Mutating an antibody Fv against a bacterial DUF2442 protein

The target was a bacterial DUF2442 domain-containing protein: MSKTAYRIAAVAALPGSRLRVEYVGGNLIEVDLSELIAGSRAMSHLADAEQFAAVRVGDYGWTVVWDDDAEMSSDRLMEMALEQRGRTDALEFRRWQERNHLSLNAAAEAIGLTRRTVSQYRTGVRPVPRTVALACKGWEAERDHAPV

The starting Fv, with heavy chain (HC) and light chain (LC) each numbered sequentially: VH: DVQLQESGPSLVKPSQTLSLTCSVTGDSIDNNDWSWIRKFPGNRLEYMGYVDDEGDTDYNPSLKSRISITRDTSKNQYYLDLNSVTTEDTATYYCANGQLEYWGQGTLVTVSA VL: DIVLTQSPATLSVTPGNSVSLSCRASQSIIFNLHWYQQKSHESPRLLIKFADIRLSGIPSRFSGSGSGTDFTLSINSVETEDFGMYFCQQSDEYIYTFGGGTKLEIK

Predicted complex (target, then binder):
Amino acid sequence: MSKTAYRIAAVAALPGSRLRVEYVGGNLIEVDLSELIAGSRAMSHLADAEQFAAVRVGDYGWTVVWDDDAEMSSDRLMEMALEQRGRTDALEFRRWQERNHLSLNAAAEAIGLTRRTVSQYRTGVRPVPRTVALACKGWEAERDHAPV
Amino acid sequence: DVQLQESGPSLVKPSQTLSLTCSVTGDSIDNNDWSWIRKFPGNRLEYMGYVDDEGDTDYNPSLKSRISITRDTSKNQYYLDLNSVTTEDTATYYCANGQLEYWGQGTLVTVSA
Amino acid sequence: DIVLTQSPATLSVTPGNSVSLSCRASQSIIFNLHWYQQKSHESPRLLIKFADIRLSGIPSRFSGSGSGTDFTLSINSVETEDFGMYFCQQSDEYIYTFGGGTKLEIK
């Protein structure tokens, strides 16, 4: 997994239980964690702004961490940011890959893409064209008729 | 501190391949993405493409059939090859990291008969 | 491709006065807009990243603002070393693109 695309270089707490996350490769996201905090027993204490502000980069950039009981992965933060930005193109691509248990290489081979392009669709730095979205659906239709 | 320096010929004939080297010091090339950018006469900047920390590349579609970016981790260098150049490829070529924060000094490459 | 339109193309200013440079994106790029200065015979220098984050070592007279499609680089009390070209660049969507530049020159 690309260190520059998925490793966090810096994190900052913003008002309203929001994070600003800068990835090593220069991608920056902003994510609102207020609903997660409200709905999670493990993270409910982060509703306190002082505790929320204690966030730091963990696991050499693979997580953000507040304390021993509260951390989040880099990829989950990225996915939430895509959700909150309404990037349904990227989210549908991620879901296609995940529900079919495809590695980056396998997803690329399945629909005639490079590993690089698959990564760009997953991170949202490249829009997913309608032709690719249709290719993903077409691949599933063929797989549903393939021998088991 | 990360430092980048371009090297290569300043004059290339049409139809030849323009080849440049970027030497990186102050960080391992495995720890970042690495870009090529060029500036045409008239101050237009064009992002050409990059090689990532795993050696995968992505290129500007306008250059895709002609461009190759490669790297040599043992020398801590990465390279630009631009095939089949024309006079329209005359520009100052820059190497830079993926965030475009650290830039080389730039090298003017003139494509002329 | 995301088109960045910078205005004005040339801005003449007397040192000590303040200026604002505009960059407009053809679609929302949220805050994924960066500002560079390039003086003659030098490489571009990153001043502001992500619309409003000033890099270490950049004088406080430089500031960035905006989000979505409209962005501004402000230079408060221009100094003689500030003259040169200014470019914006977006990182919201690959391929990265640059604006056409604003030349800041002495009046």

All structures and binding effects described here were computed, and none was measured.

LC F50I came out behind the starting design in the prediction. The phenylalanine, in CDR-L2, had rested against L28 on a target strand, whereas the mutant could not be placed reliably on the target. A branched isoleucine may have been a poor substitute for the broad, flat ring.

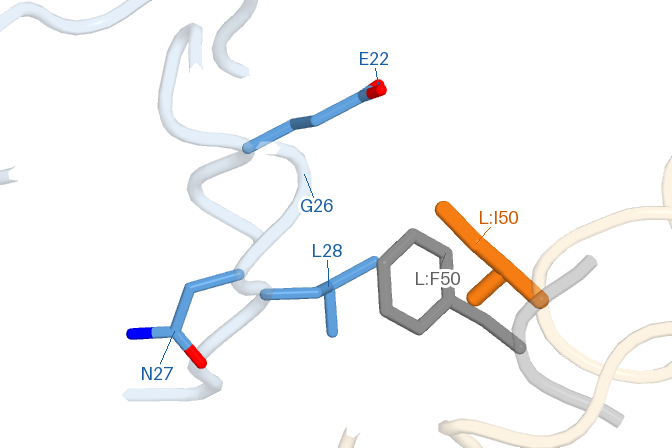
LC F50I near target E22, G26, N27 and L28, with the old side chain gray, the new one orange and target residues blue. In every panel, a dashed line is a polar contact in that particular model; the text goes by what most predictions agree on, which may be fewer bonds.

HC D30S + LC F50M fell far behind the start in the prediction. HC D30, in CDR-H1, had only grazed target K3, while LC F50 had lain against target L28. No dependable pose emerged. Losing the ring was again a plausible cause, although the two mutations could not be separated.

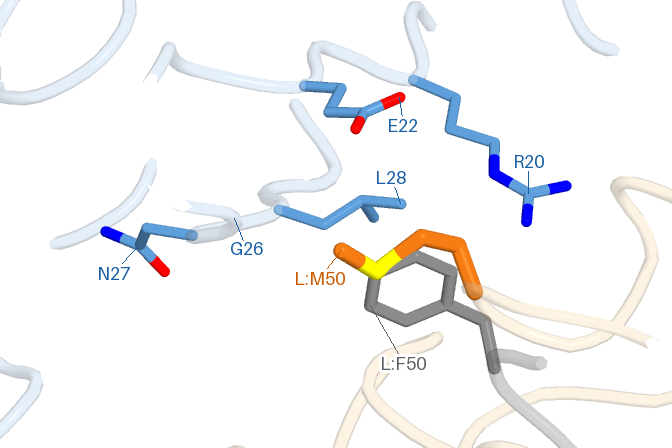
LC F50M with target R20, E22 and G26 to L28.

With HC D53Q, the prediction also put the mutant far behind. This CDR-H2 aspartate had nestled against the target's N-terminus, hydrogen bonding to S2, T4 and the backbone of K3. The mutant's binding mode was uncertain, but a longer, neutral glutamine would probably struggle to reproduce that compact network.

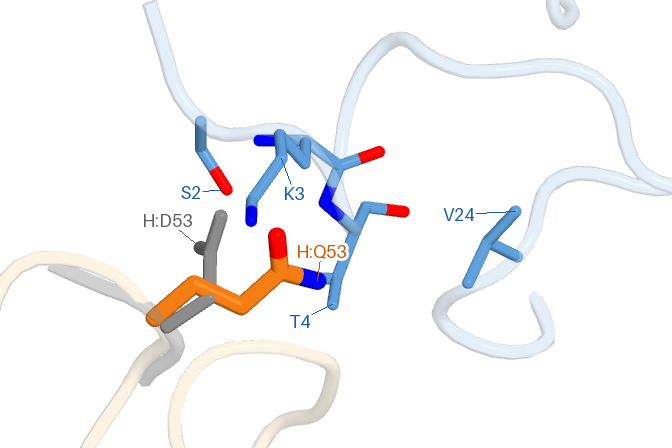
HC D53Q, laid onto the earlier pose, with target S2, K3, T4 and V24.

HC D52N + LC I30V came out far behind in the prediction. HC D52 had formed a salt bridge with target R116, and LC I30, in CDR-L1, had leaned on target R85. The model found no convincing placement. Asparagine keeps the shape of aspartate without its charge, so the salt bridge was the natural suspect, though untested alone.

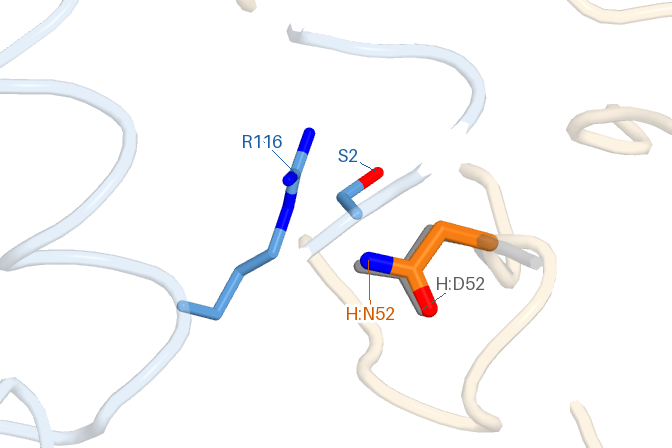
HC D52N, laid onto the earlier pose, with target S2 and R116.

HC Y50S + LC I30V came out ahead in the prediction and became the current lead. The CDR-H2 tyrosine had packed against target R116 and hydrogen bonded to it and to Q120. Serine gave up the packing and the Q120 bond, but engaged R116 through both side chain and backbone, and HC D56 gained a backbone bond to the same arginine. Perhaps the smaller residue let R116 settle into the loop. LC V30 still leaned on target R85, so valine was evidently tolerable here, though neither mutation could take sole credit.

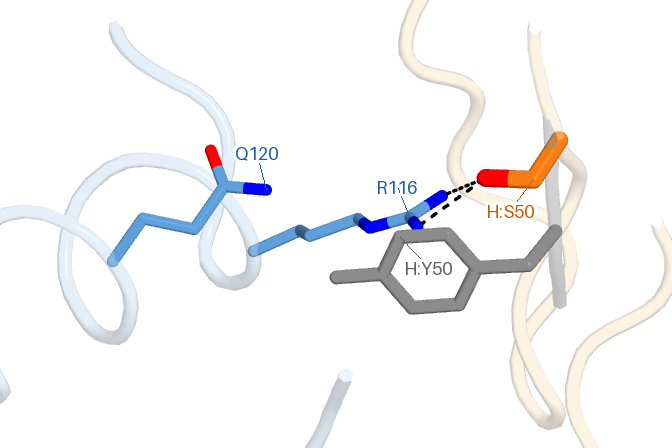
HC Y50S with target R116 and Q120.

The prediction placed LC N32L far behind the current lead. The CDR-L1 asparagine had hydrogen bonded to the backbone of target L28, and the mutant yielded no trustworthy pose. Leucine is similar in size but has no polar group to offer a strand's backbone.

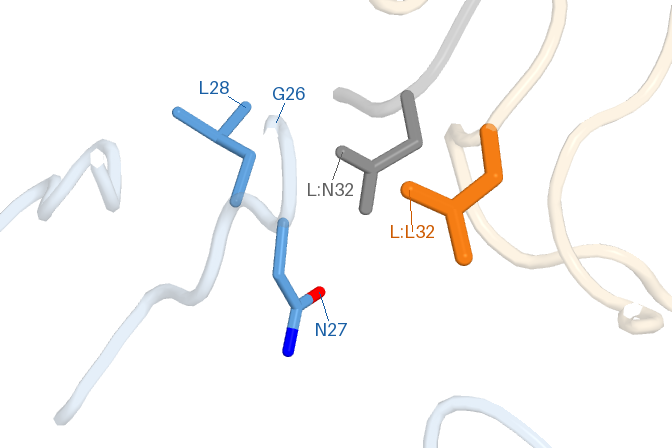
LC N32L with target G26, N27 and L28.

LC E93M moved ahead in the prediction and took over as the current lead. Both residues at this CDR-L3 position packed against target P127, but methionine presumably suited that nonpolar ring better than a charged glutamate. Elsewhere, HC D33 gained a salt bridge with target R116 and HC D56 reached target T114, while LC F50 lost touch with target E22.

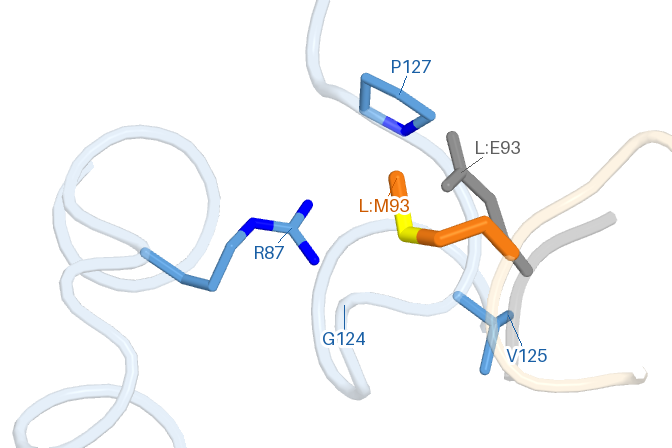
LC E93M with target R87, G124, V125 and P127.

LC I95P came out ahead in the prediction too, and was carried forward. The isoleucine had made no lasting contact, and proline only brushed target R126. Nearby, however, LC M93 now also packed on target V125, suggesting that proline held CDR-L3 in a useful shape. HC S50 registered a backbone bond to target R116, while the newly acquired HC D33 and D56 contacts disappeared.

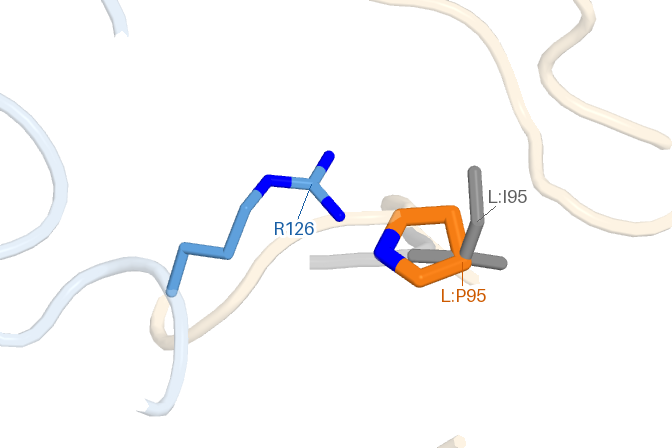
LC I95P with target R126.

LC N32G landed far behind the current lead in the prediction. Glycine removed the side chain that had bonded to the backbone of target L28, and the complex could not be modelled with confidence. Simply making room here did not appear to help.

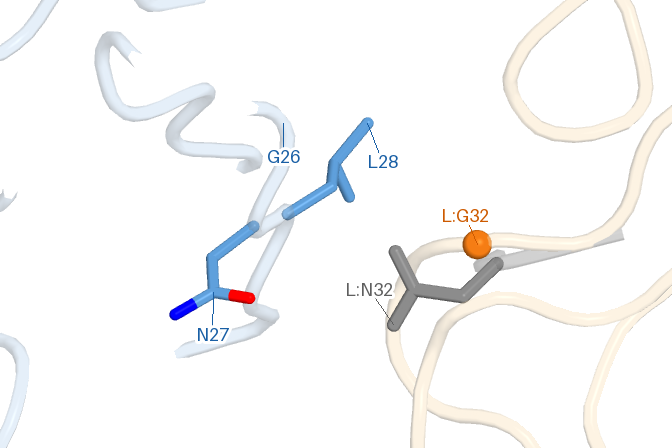
LC N32G, laid onto the earlier pose, with target G26, N27 and L28.

LC M93I + LC Y94Q came out about level in the prediction, leaving the current lead in place. Methionine had covered target V125, R126 and P127, whereas isoleucine touched only P127. Glutamine lost the tyrosine's packing on target Q120 and V125 but kept the backbone-to-backbone hydrogen bond with V125. That bond and the P127 contact may have mattered more than the extra packing.

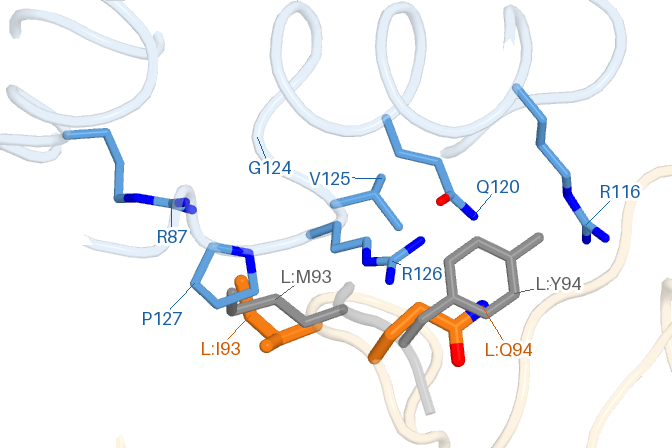
LC M93I + LC Y94Q with target R87, R116, Q120 and G124 to P127.

For LC N32W, the predicted result was far behind the current lead. The asparagine's bond to the backbone of target L28 gave way to an unresolved binding mode. With smaller, similar and larger replacements all faring badly, the site seemed to need both the dimensions and the polarity of asparagine.

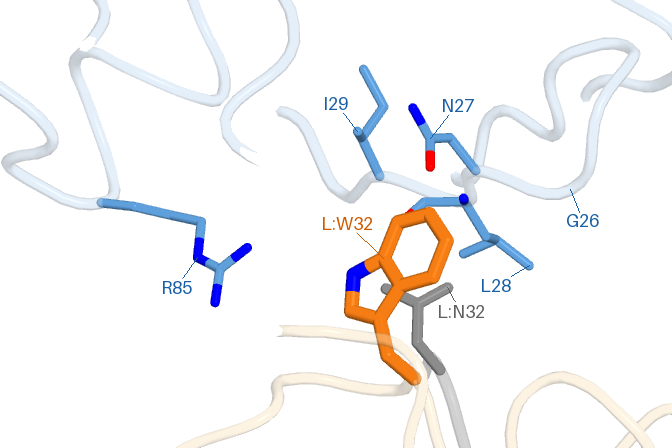
LC N32W, laid onto the earlier pose, with target G26 to I29 and R85.

HC T57Y came out behind in the prediction and was dropped. The CDR-H2 threonine had grazed target R116, and tyrosine found no stable partner. HC D33 and D52 gained salt bridges with R116, and HC D56 reached target T114, but HC S50 and D56 lost their backbone bonds to R116 and HC D58 lost its bond to target Q120. The ring may have disturbed the loop, at a cost the salt bridges did not repay.

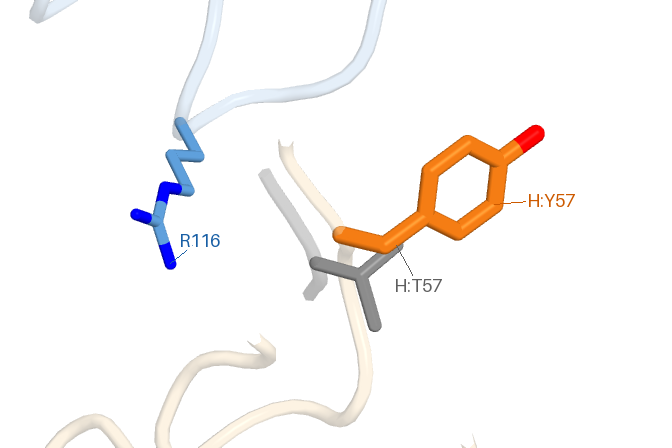
HC T57Y with target R116.

LC S28P + LC F31G pulled ahead in the prediction and became the current lead. Proline retained the serine's backbone hydrogen bond to target R85. The phenylalanine had packed against target L14, R20, L28 and E30, while glycine scarcely reached L28. LC Y94 also lost its packing on target Q120, but HC D33 and D53 gained hydrogen bonds to target T4 and S2, respectively. The local contacts did not explain the improvement; a reshaped CDR-L1 may have let the whole Fv sit better.

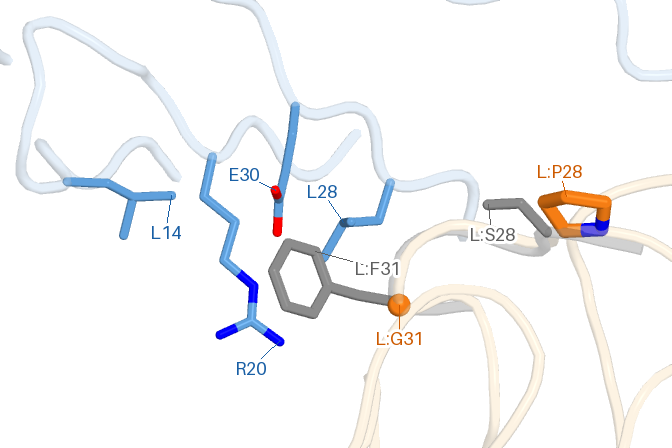
LC S28P + LC F31G with target L14, R20, L28 and E30.

HC E54Y + LC N32Y dropped far behind the current lead in the prediction. HC Y54 kept the glutamate's bonds to the backbone of target M1 and S2, but traded a salt bridge with target R115 for packing. LC Y32 still bonded to the backbone of target L28 and added a bond to N27, though it no longer packed on L28. Despite gains elsewhere, including a salt bridge from LC K49 to target E22, HC S50 and D56 lost their backbone bonds to target R116. Either mutation could have been responsible, but preserving the L28 bond was not enough.

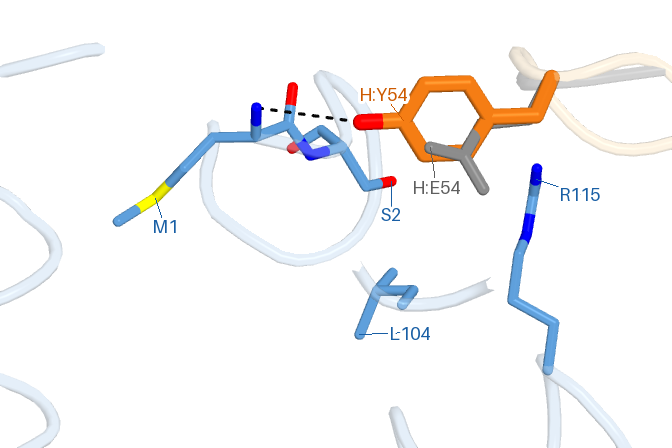
HC E54Y, with the old binder laid onto the new pose, near target M1, S2, L104 and R115.

HC S50V came out behind the current lead in the prediction. Serine had held target R116 through side chain and backbone, whereas valine hardly met it. HC D56 also lost its backbone bond to R116 and its salt bridge with target R115. Taken with the original tyrosine, this suggested a preference for a residue both small and polar.

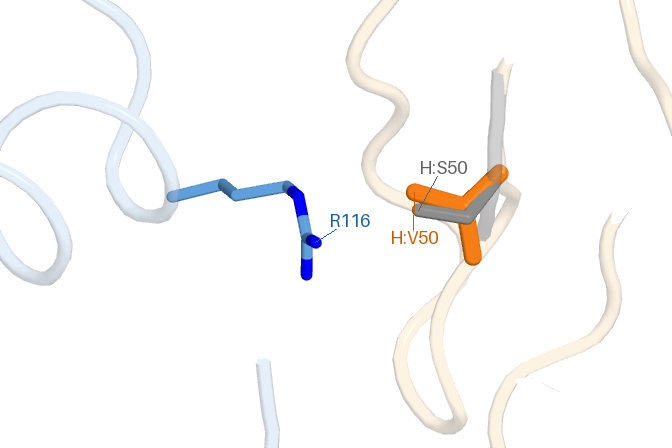
HC S50V with target R116.

The best design carried HC Y50S and LC S28P + I30V + F31G + E93M + I95P, and came out far ahead of the start in the prediction, with a confidently modelled interface: VH: DVQLQESGPSLVKPSQTLSLTCSVTGDSIDNNDWSWIRKFPGNRLEYMGSVDDEGDTDYNPSLKSRISITRDTSKNQYYLDLNSVTTEDTATYYCANGQLEYWGQGTLVTVSA VL: DIVLTQSPATLSVTPGNSVSLSCRASQPIVGNLHWYQQKSHESPRLLIKFADIRLSGIPSRFSGSGSGTDFTLSINSVETEDFGMYFCQQSDMYPYTFGGGTKLEIK

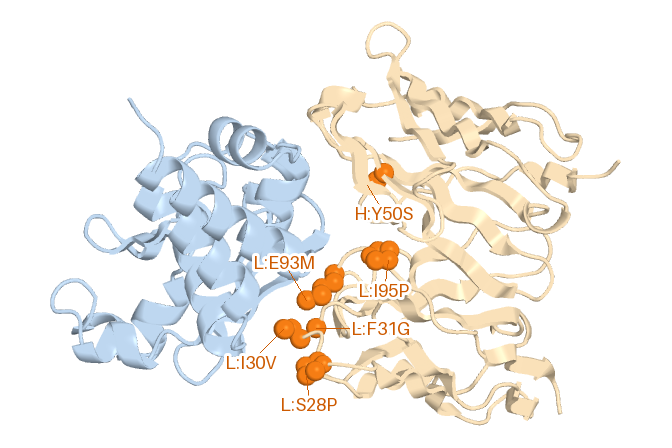
The whole final complex, with the target pale blue, the binder pale orange and side chains differing from the start as orange spheres.

The predictions favored an acidic CDR-H2 facing the target's arginines: HC D52 at R116, HC E54 and D56 at R115, and HC D58 at R126. They favored a small hydroxyl at HC 50 for target R116 and a short carboxylate at HC 53 for the target's N-terminus. Mutants that removed these charges, or put tyrosine at HC 57, fell behind.

On the light chain, the predictions favored asparagine at LC 32 and phenylalanine at LC 50, both against target L28, and every mutant replacing either did worse. They also preferred a nonpolar LC 93 against target P127 and proline at LC 95. LC 94 bonded to target V125 through its backbone and seemed more forgiving, while the large ring at LC 31 was dispensable, at least alongside LC P28.